Nanobody variants against a virulence factor domain-containing protein

An aspartate on a helix of the target, a virulence factor domain-containing protein, stood out at this site, meeting both an arginine and a serine of the starting nanobody. Glutamates lay along the same helix, and the rest of the site offered an aromatic and aliphatic patch and a group of basic residues. All structures and binding outcomes described here were computed, and none was measured in an experiment.

Target sequence: MAEITVVYWRDIPAQVIVGKGRRGSKAVLPERFEQAIDRCAMKIGAKDSDAYLSEWRKVPSGTAEGDPDAVAKETAERLDSEHGPDVIRVLIANDGWAKSA

Starting nanobody: DVQLVESGGGLVQAGGSLRLSCAASGFTGNIVAMYWGRQAPGKGREWVSGIRRASGSTAYASSVKGRFTISRDNAKNTLYLQMNNLKPEDTALYYCARFIVDLDELTGKYYWGQGTQVTVSS

Predicted structure:
């Protein structure tokens, strides 16, 4: 059984990690996710790296059996399918947060 | 090994133009932003312009806004700075930088090039 971790900036997913740390199997979400993060982060300011960095978080997202690389890819594909253009547009409109503040 | 190599500097008359290039190689990790900075003789480093990798959004120091244009070619892993209407006060060593986030540790790091000299004569 390997742990699944999803890396978010605010509520926008960016990467899936299966296993521990740097040696874990990883899957990066499609570029439009980082583009969305980047659009939200522009409001923080071009030089305020601490404020930008504080919004990154690792979220435990369960465990799985099987090939860690396949699990990472499948998890990323699920996140991708859950975040269609409408969902991403709402996240951007809400400064990266899934719910209205 | 990570490497940032600037080129395109030189001697130019006031009012002239130059285009700087910054070729990058060996980078891993999540590249967040790319920058041009400069350092005039006897002064500290000055931020000149930045571009965010994914969105392409740009920002400029007030001293260069309207005269300088930052751009990138992600396929060539190259950053550019078009400098127009150059002034003697633009004379400096120009260097590029990258801000990279390590998503395993959730930390960021700047990497700097060695620079290319721009000299603007009056």
């Amino acid at each position: 059984m390997a742990e699944i971790t999803v890396v978010y900036w605010r509520d926008i997913p960016a990467q899936v990690i299966v296993g521990k740390g740097r040696r874990g199997s990883k899957a990066v979400l499609p570029e439009r996710f980082e583009q969305a993060i980047d659009r939200c982060a522009m409001k923080i300011g071009a030089k305020d790296s601490d404020a930008y960095l504080s919004e990154w978080r690792k979220v435990p997202s369960g465990t799985a059996e099987g090939d860690p690389d396949a699990v990472a890819k499948e998890t990323a594909e699920r996140l991708d399918s859950e975040h269609g253009p409408d969902v991403i547009r709402v996240l951007i409109a809400n400064d990266g947060w899934a719910k209205s503040a | 090994d990570v490497q940032l190599v600037e080129s395109g500097g030189g001697l130019v008359q006031a009012g002239g133009s130059l285009r700087l290039s910054c070729a990058a190689s060996g980078f891993t990790g999540n590249i967040v932003a790319m920058y041009w900075g400069r350092q005039a003789p006897g002064k500290g480093r000055e931020w000149v312009s930045g571009i965010r990798r994914a969105s392409g959004s740009t920002a400029y120091a007030s001293s260069v806004k309207g005269r300088f244009t930052i751009s990138r070619d992600n396929a060539k892993n190259t950053l550019y700075l078009q400098m127009n209407n150059l002034k003697p006060e633009d004379t400096a060593l120009y260097y590029c930088a990258r801000f990279i986030v390590d998503l395993d540790e959730l930390t960021g790091k700047y990497y700097w090039g060695q620079g290319t000299q721009v000299t603007v004569s009056s």

At the start, the binder's CDR2 lay against the acidic helix carrying target Glu31, Glu34 and Asp38. CDR3 covered target Tyr52, Leu53 and Trp56 and reached the basic Arg22, Lys26 and Lys58. Each mutant was made from the best design so far, called the parent, and compared with it.

L106K was predicted to weaken binding greatly. Binder Leu106 in CDR3 had rested against target Trp56, Arg57 and Lys58, and the mutant could not be placed reliably on the target. Putting a positive charge beside basic residues, while giving up a nonpolar contact with the tryptophan, was a likely cause.

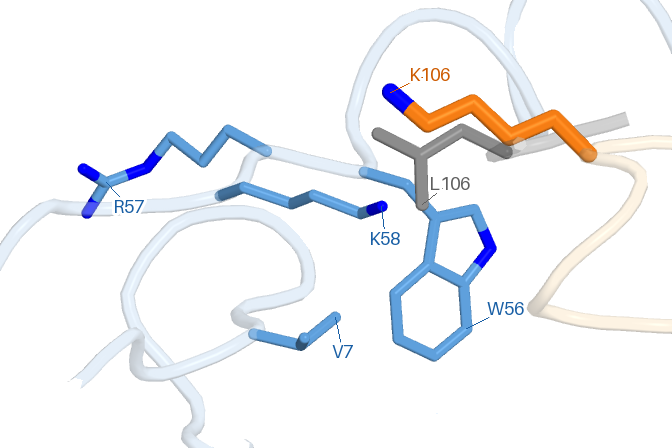
L106K beside target Trp56, Arg57 and Lys58, with the old side chain gray, the new one orange and target residues blue. Only one of the repeated predictions is pictured each time, with dashes for its possible hydrogen bonds; the text follows the consensus of the predictions, so the two can differ.

A59G left predicted binding about the same. Binder Ala59 in CDR2 only grazed target Ala46, and glycine made no lasting contact, so the methyl group seemed to contribute little. The parent was kept.

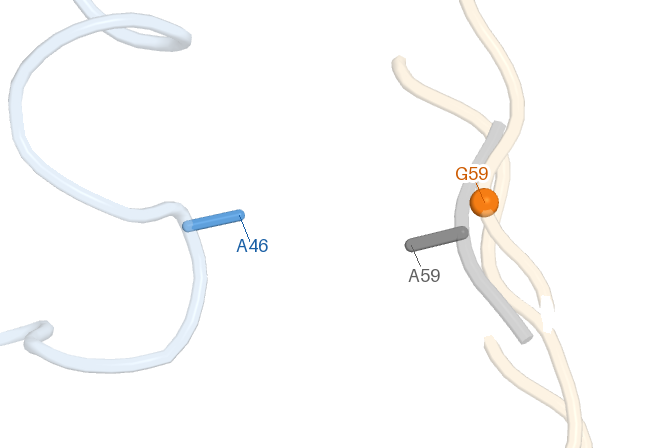
A59G beside target Ala46.

The D104W+L106Y mutant was less likely to bind, by the model. Binder Asp104 had formed salt bridges with target Arg22 and Lys26 and a backbone hydrogen bond to Lys58, next to the surface covered by binder Leu106. No dependable arrangement emerged with the aromatic replacements. Lost charge pairing or added bulk could have been responsible, and the swaps were not tested separately.

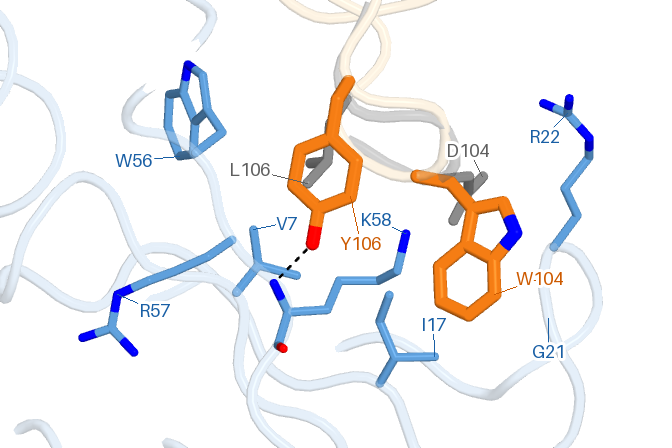
D104W+L106Y near target Arg22, Trp56, Arg57 and Lys58.

L106M weakened predicted binding. Methionine kept the position nonpolar, yet leucine's fit against target Trp56, Arg57 and Lys58 gave way to an uncertain complex. Together with the lysine and tyrosine mutants, this suggested that leucine's compact, branched shape mattered as well as its hydrophobicity.

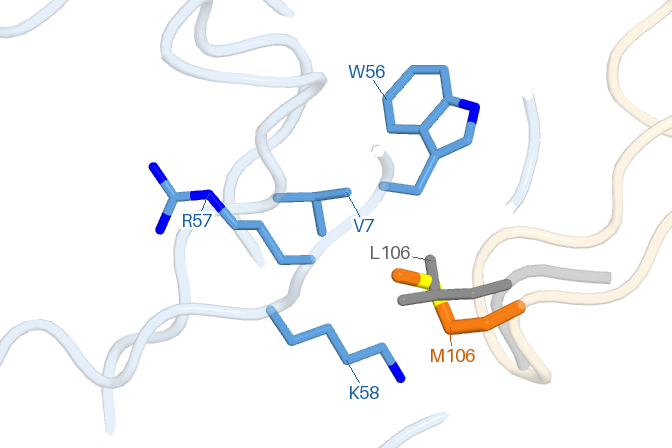
L106M against target Trp56, Arg57 and Lys58.

S57A+K109E made no appreciable difference to predicted binding. Alanine at binder position 57 lay against target Met42 as serine had, and neither lysine nor glutamate at 109 engaged the target consistently. Elsewhere, binder Tyr35 lost its hydrogen bond to the backbone of target Ala46, and binder Trp47 left target Lys47, at no evident net cost. Neither swap was retained.

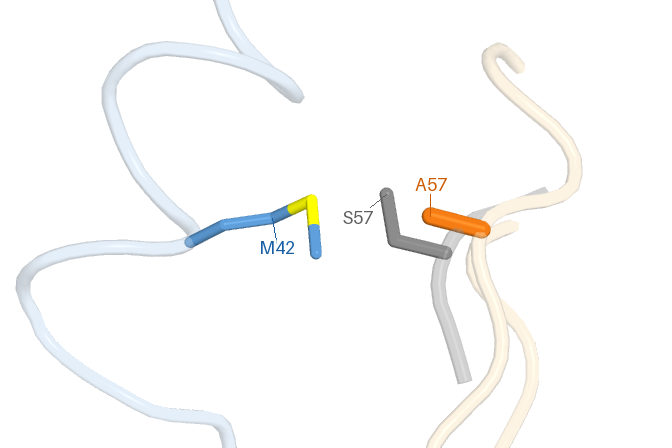
S57A next to target Met42.

S55T was predicted to strengthen binding, and this mutant became the parent. Binder Ser55 in CDR2 had touched target Asp38 and hydrogen-bonded to it through side chain and backbone. Threonine kept those bonds and also reached target Gln35 and Met42, probably because its extra methyl group filled space along the helix. Binder Asn30 gained a hydrogen bond to target Glu34 and binder Ala54 a backbone bond to target Gln35, while the bond from binder Tyr35 to target Ala46 disappeared.

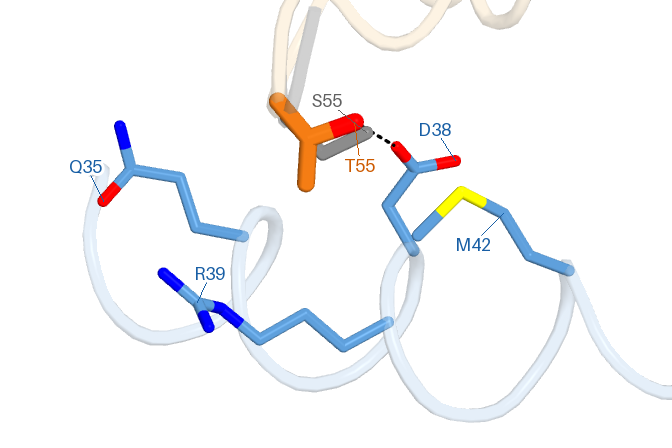
S55T among target Gln35, Asp38, Arg39 and Met42.

With R52W+R53H, the nanobody was far less likely to bind, by the model. Binder Arg52 had paired with target Asp38 and leaned on Met42, while binder Arg53 had salt-bridged target Glu31 and Glu34. The mutant found no convincing position. Tryptophan is neutral and histidine mostly so, which presumably left the acidic helix without its countercharge.

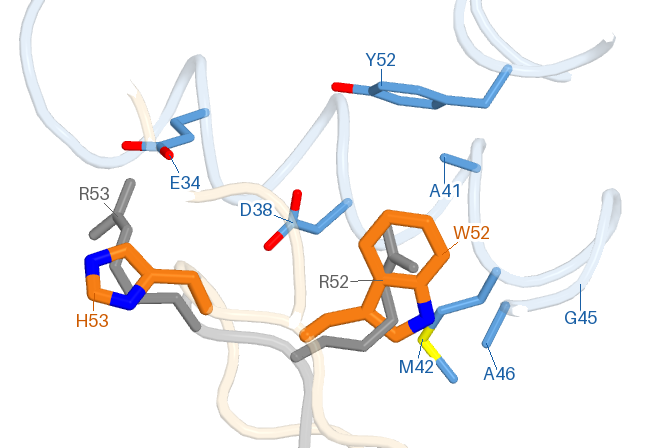
R52W+R53H near target Glu34, Asp38 and Met42.

T55N sharply weakened predicted binding. Binder Thr55 had nestled among target Gln35, Asp38 and Met42, but the asparagine complex was too uncertain to read. Although asparagine can form hydrogen bonds, its longer, flat amide may not fit where the hydroxyl of serine or threonine met the aspartate.

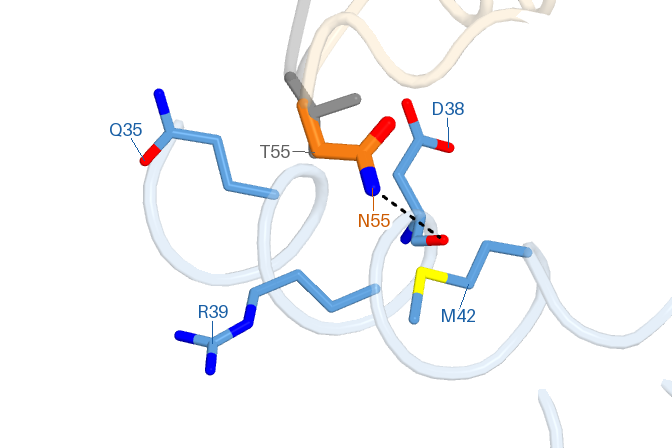
T55N among target Gln35, Asp38, Arg39 and Met42.

The E105Y mutant was about as likely to bind as the parent, by the model, and was not carried forward. In the parent, Glu105 of CDR3 formed a salt bridge with target Arg22. Tyrosine lay against that arginine instead, and binder Val101 lost touch with target Trp56. Aromatic rings can interact favorably with arginine, so the exchange may have been roughly even.

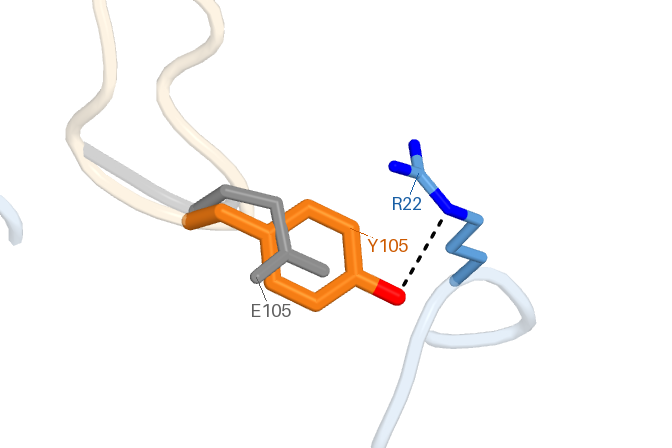
E105Y beside target Arg22.

T55S+D104E was predicted to weaken binding. Serine at binder position 55 kept the hydrogen bonds to target Asp38 but gave up Gln35 and Met42. Binder Glu104 preserved the links to target Lys26 and Lys58 and added contact with Ile17 and Arg22. Undoing the earlier threonine swap was a plausible cause, although the glutamate's own effect was not isolated.

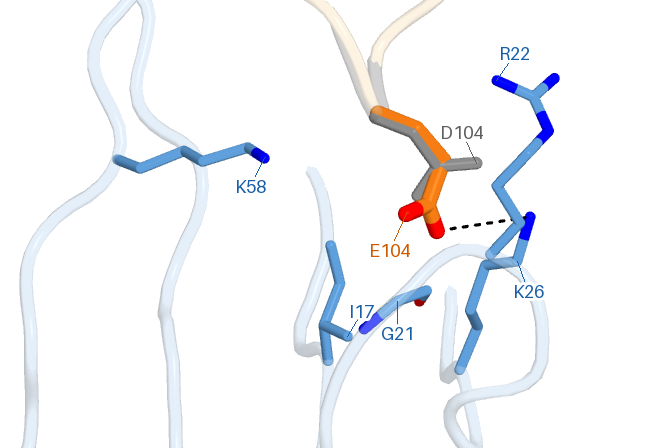
D104E near target Ile17, Arg22, Lys26 and Lys58.

R53N made binding much less likely, by the model. Binder Arg53 had formed salt bridges with target Glu31 and Glu34, whereas the shorter, neutral asparagine held no stable contact. This single swap pointed to a need for reach and positive charge opposite those glutamates.

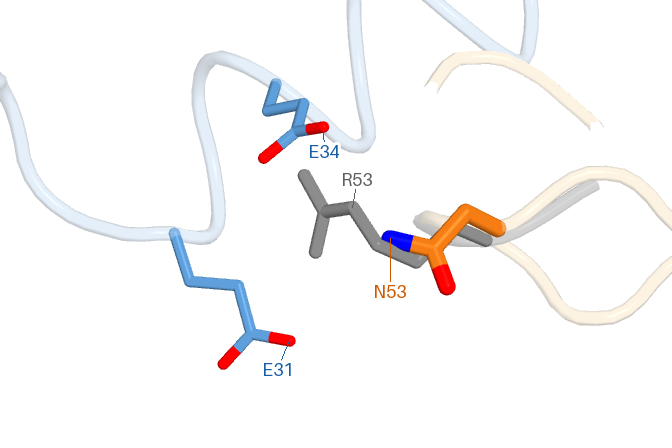
R53N opposite target Glu31 and Glu34.

Predicted binding weakened with Y110F. Binder Tyr110 in CDR3 had only brushed target Ser49, and phenylalanine sat more closely against it. The swap removed a hydroxyl group, but the contacts did not explain the decline.

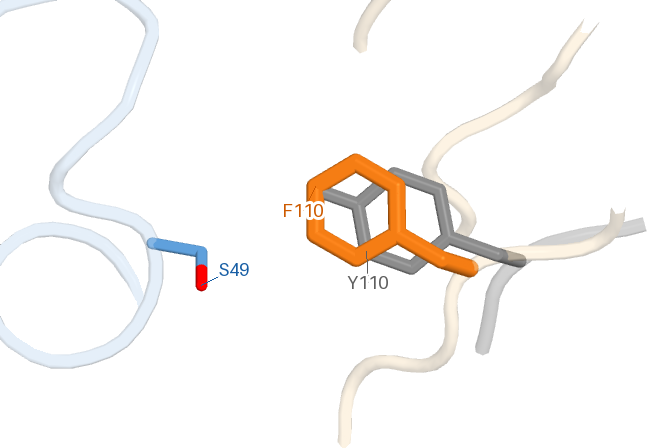
Y110F beside target Ser49.

A54S was predicted to weaken binding substantially. Binder Ala54 had fitted against target Glu34, Gln35 and Asp38, with a backbone hydrogen bond to Gln35, and serine kept only the Glu34 contact. Binder Asn30 also lost its bond to target Glu34, binder Thr55 its backbone bond to target Asp38, and binder Ser57 its contact with target Met42. Even a small polar addition seemed enough to unseat the loop.

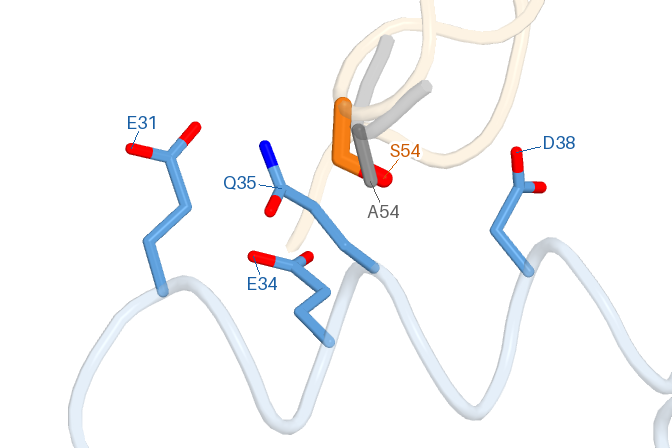
A54S against target Glu31, Glu34, Gln35 and Asp38.

The L103Y+T107F mutant was far less likely to bind, by the model. Tyrosine at binder position 103 kept leucine's contacts with target Gln15 and Trp56 and added Val7, while binder residue 107 merely skimmed target Leu53 before and after. However, binder Val101 lost target Leu53, and target Asp38 lost both its contact with binder Ala54 and its backbone bond with binder Thr55. The larger rings may have shifted the nanobody, though neither could be blamed alone.

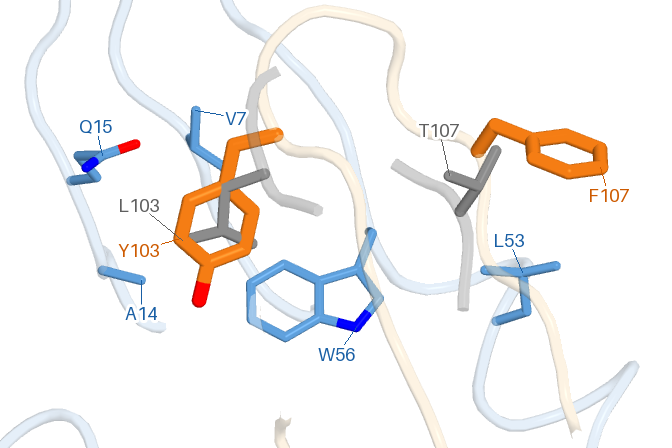
L103Y+T107F near target Val7, Gln15, Leu53 and Trp56.

N30L+I31L strengthened predicted binding, and both CDR1 swaps joined S55T in the parent. Binder Asn30 had hydrogen-bonded to target Glu34, whereas leucine lay against both Glu34 and Trp56. Binder residue 31 stayed at the fringe of target Glu34, and binder Thr55 lost its backbone bond to target Asp38. New nonpolar contact with the tryptophan offered a reasonable explanation, but no mutant separated the two swaps.

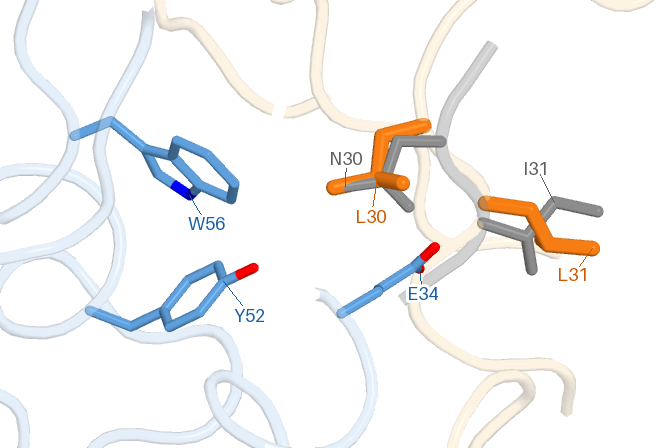
N30L+I31L near target Glu34, Tyr52 and Trp56.

A54R brought a large drop in predicted binding. The new arginine formed salt bridges with target Glu31 and Glu34, but binder Arg53 lost its bridges to the same residues. Alanine's backbone bond to target Gln35 went too, and binder Thr55 left that glutamine while regaining its backbone bond to target Asp38. The bulky newcomer apparently took over its neighbor's partners and disturbed the close fit.

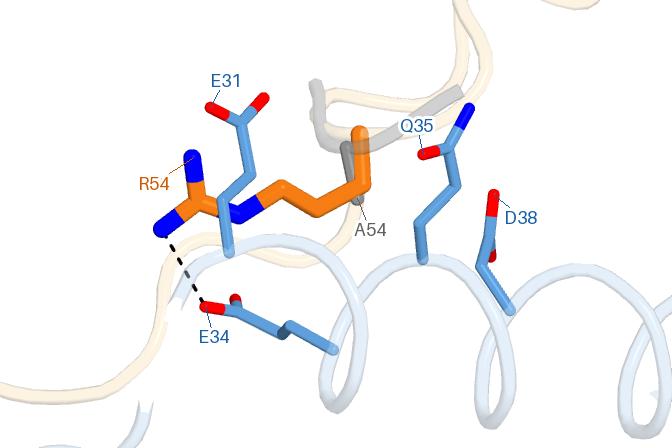
A54R against target Glu31, Glu34, Gln35 and Asp38.

Y35H+A54H made the nanobody less likely to bind, by the model. Histidine at binder position 35 kept the hydrogen bond to target Asp48 that tyrosine made in the parent. Binder His54 bonded to target Glu31 and kept the backbone bond to Gln35, but no longer touched Asp38. Binder Arg53 lost its bridge to target Glu34, and binder Thr55 again traded target Gln35 for a backbone bond to Asp38. Crowding in CDR2 seemed likely, though a cost from Y35H could not be excluded.

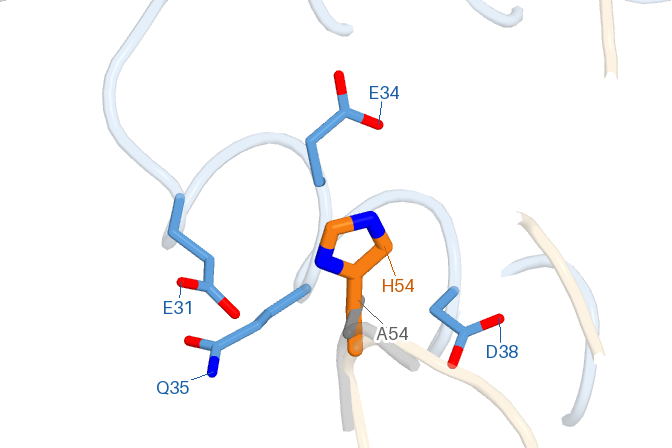
A54H against target Glu31, Glu34, Gln35 and Asp38.

L30V+A54M was predicted to weaken binding greatly. The shorter valine at binder position 30 touched target Glu34 but no longer reached Trp56. Binder Met54 extended to target Glu31 yet lost the backbone bond to Gln35, and binder Thr55 made the same trade as with A54R. Binder Leu106 gained contact with target Lys58. Reduced cover of the tryptophan and extra bulk against the helix could both have contributed.

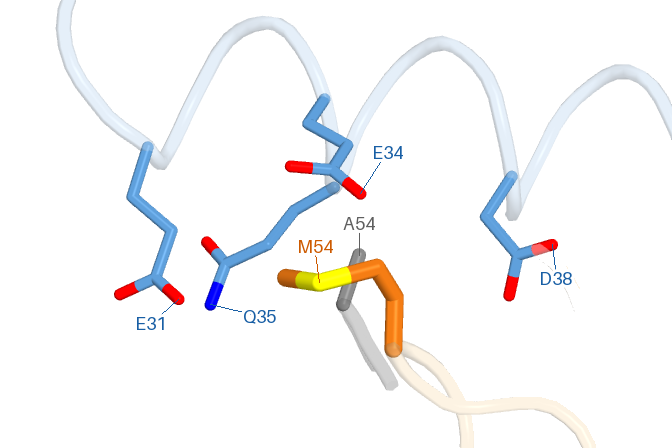
A54M against target Glu31, Glu34, Gln35 and Asp38.

The best design overall carried N30L+I31L+S55T. By the model it was far more likely to bind than the starting nanobody, and its interface was predicted with moderate confidence.

Final nanobody: DVQLVESGGGLVQAGGSLRLSCAASGFTGLLVAMYWGRQAPGKGREWVSGIRRATGSTAYASSVKGRFTISRDNAKNTLYLQMNNLKPEDTALYYCARFIVDLDELTGKYYWGQGTQVTVSS

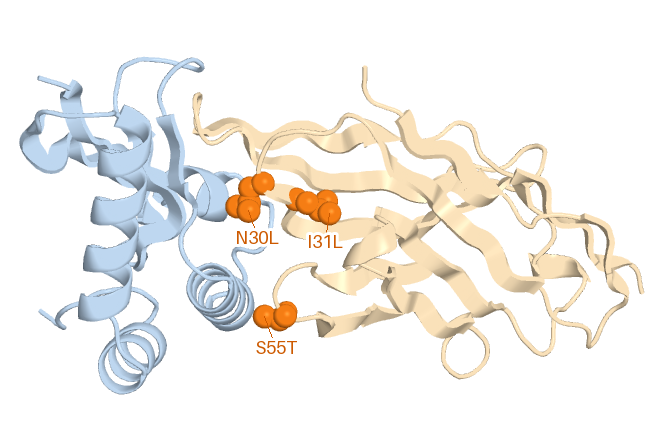
The whole final complex, with the target pale blue, the binder pale orange and the side chains changed by N30L+I31L+S55T as orange spheres.

Along the target's acidic helix, the predictions favored long, positive side chains with small ones beside them: binder Arg52 facing target Asp38, and binder Arg53 facing target Glu31 and Glu34. Alanine was preferred at binder position 54, where every mutant with a larger residue fared worse. Threonine did best at 55, offering a hydroxyl to target Asp38 and extra surface to Gln35 and Met42.

Around target Trp56, the favored design placed leucines at binder positions 30, 103 and 106, although only 106 was tested by single swaps. Binder Val32, Phe99 and Val101, never varied, covered the patch at target Tyr52 and Leu53. Binder Asp102, Asp104 and Glu105 supplied negative charge to the region of target Arg22 and Lys26. Binder positions 57, 59, 105 and 109 tolerated the swaps tried.

The predictions argued against removing the CDR2 arginines, enlarging binder residue 54, placing an amide at 55, replacing Leu106, dropping the hydroxyl of Tyr110 or adding the tested pairs of aromatic rings to CDR3. New contacts alone were a poor guide, since several mutants gained them while their neighbors lost contacts and predicted binding fell.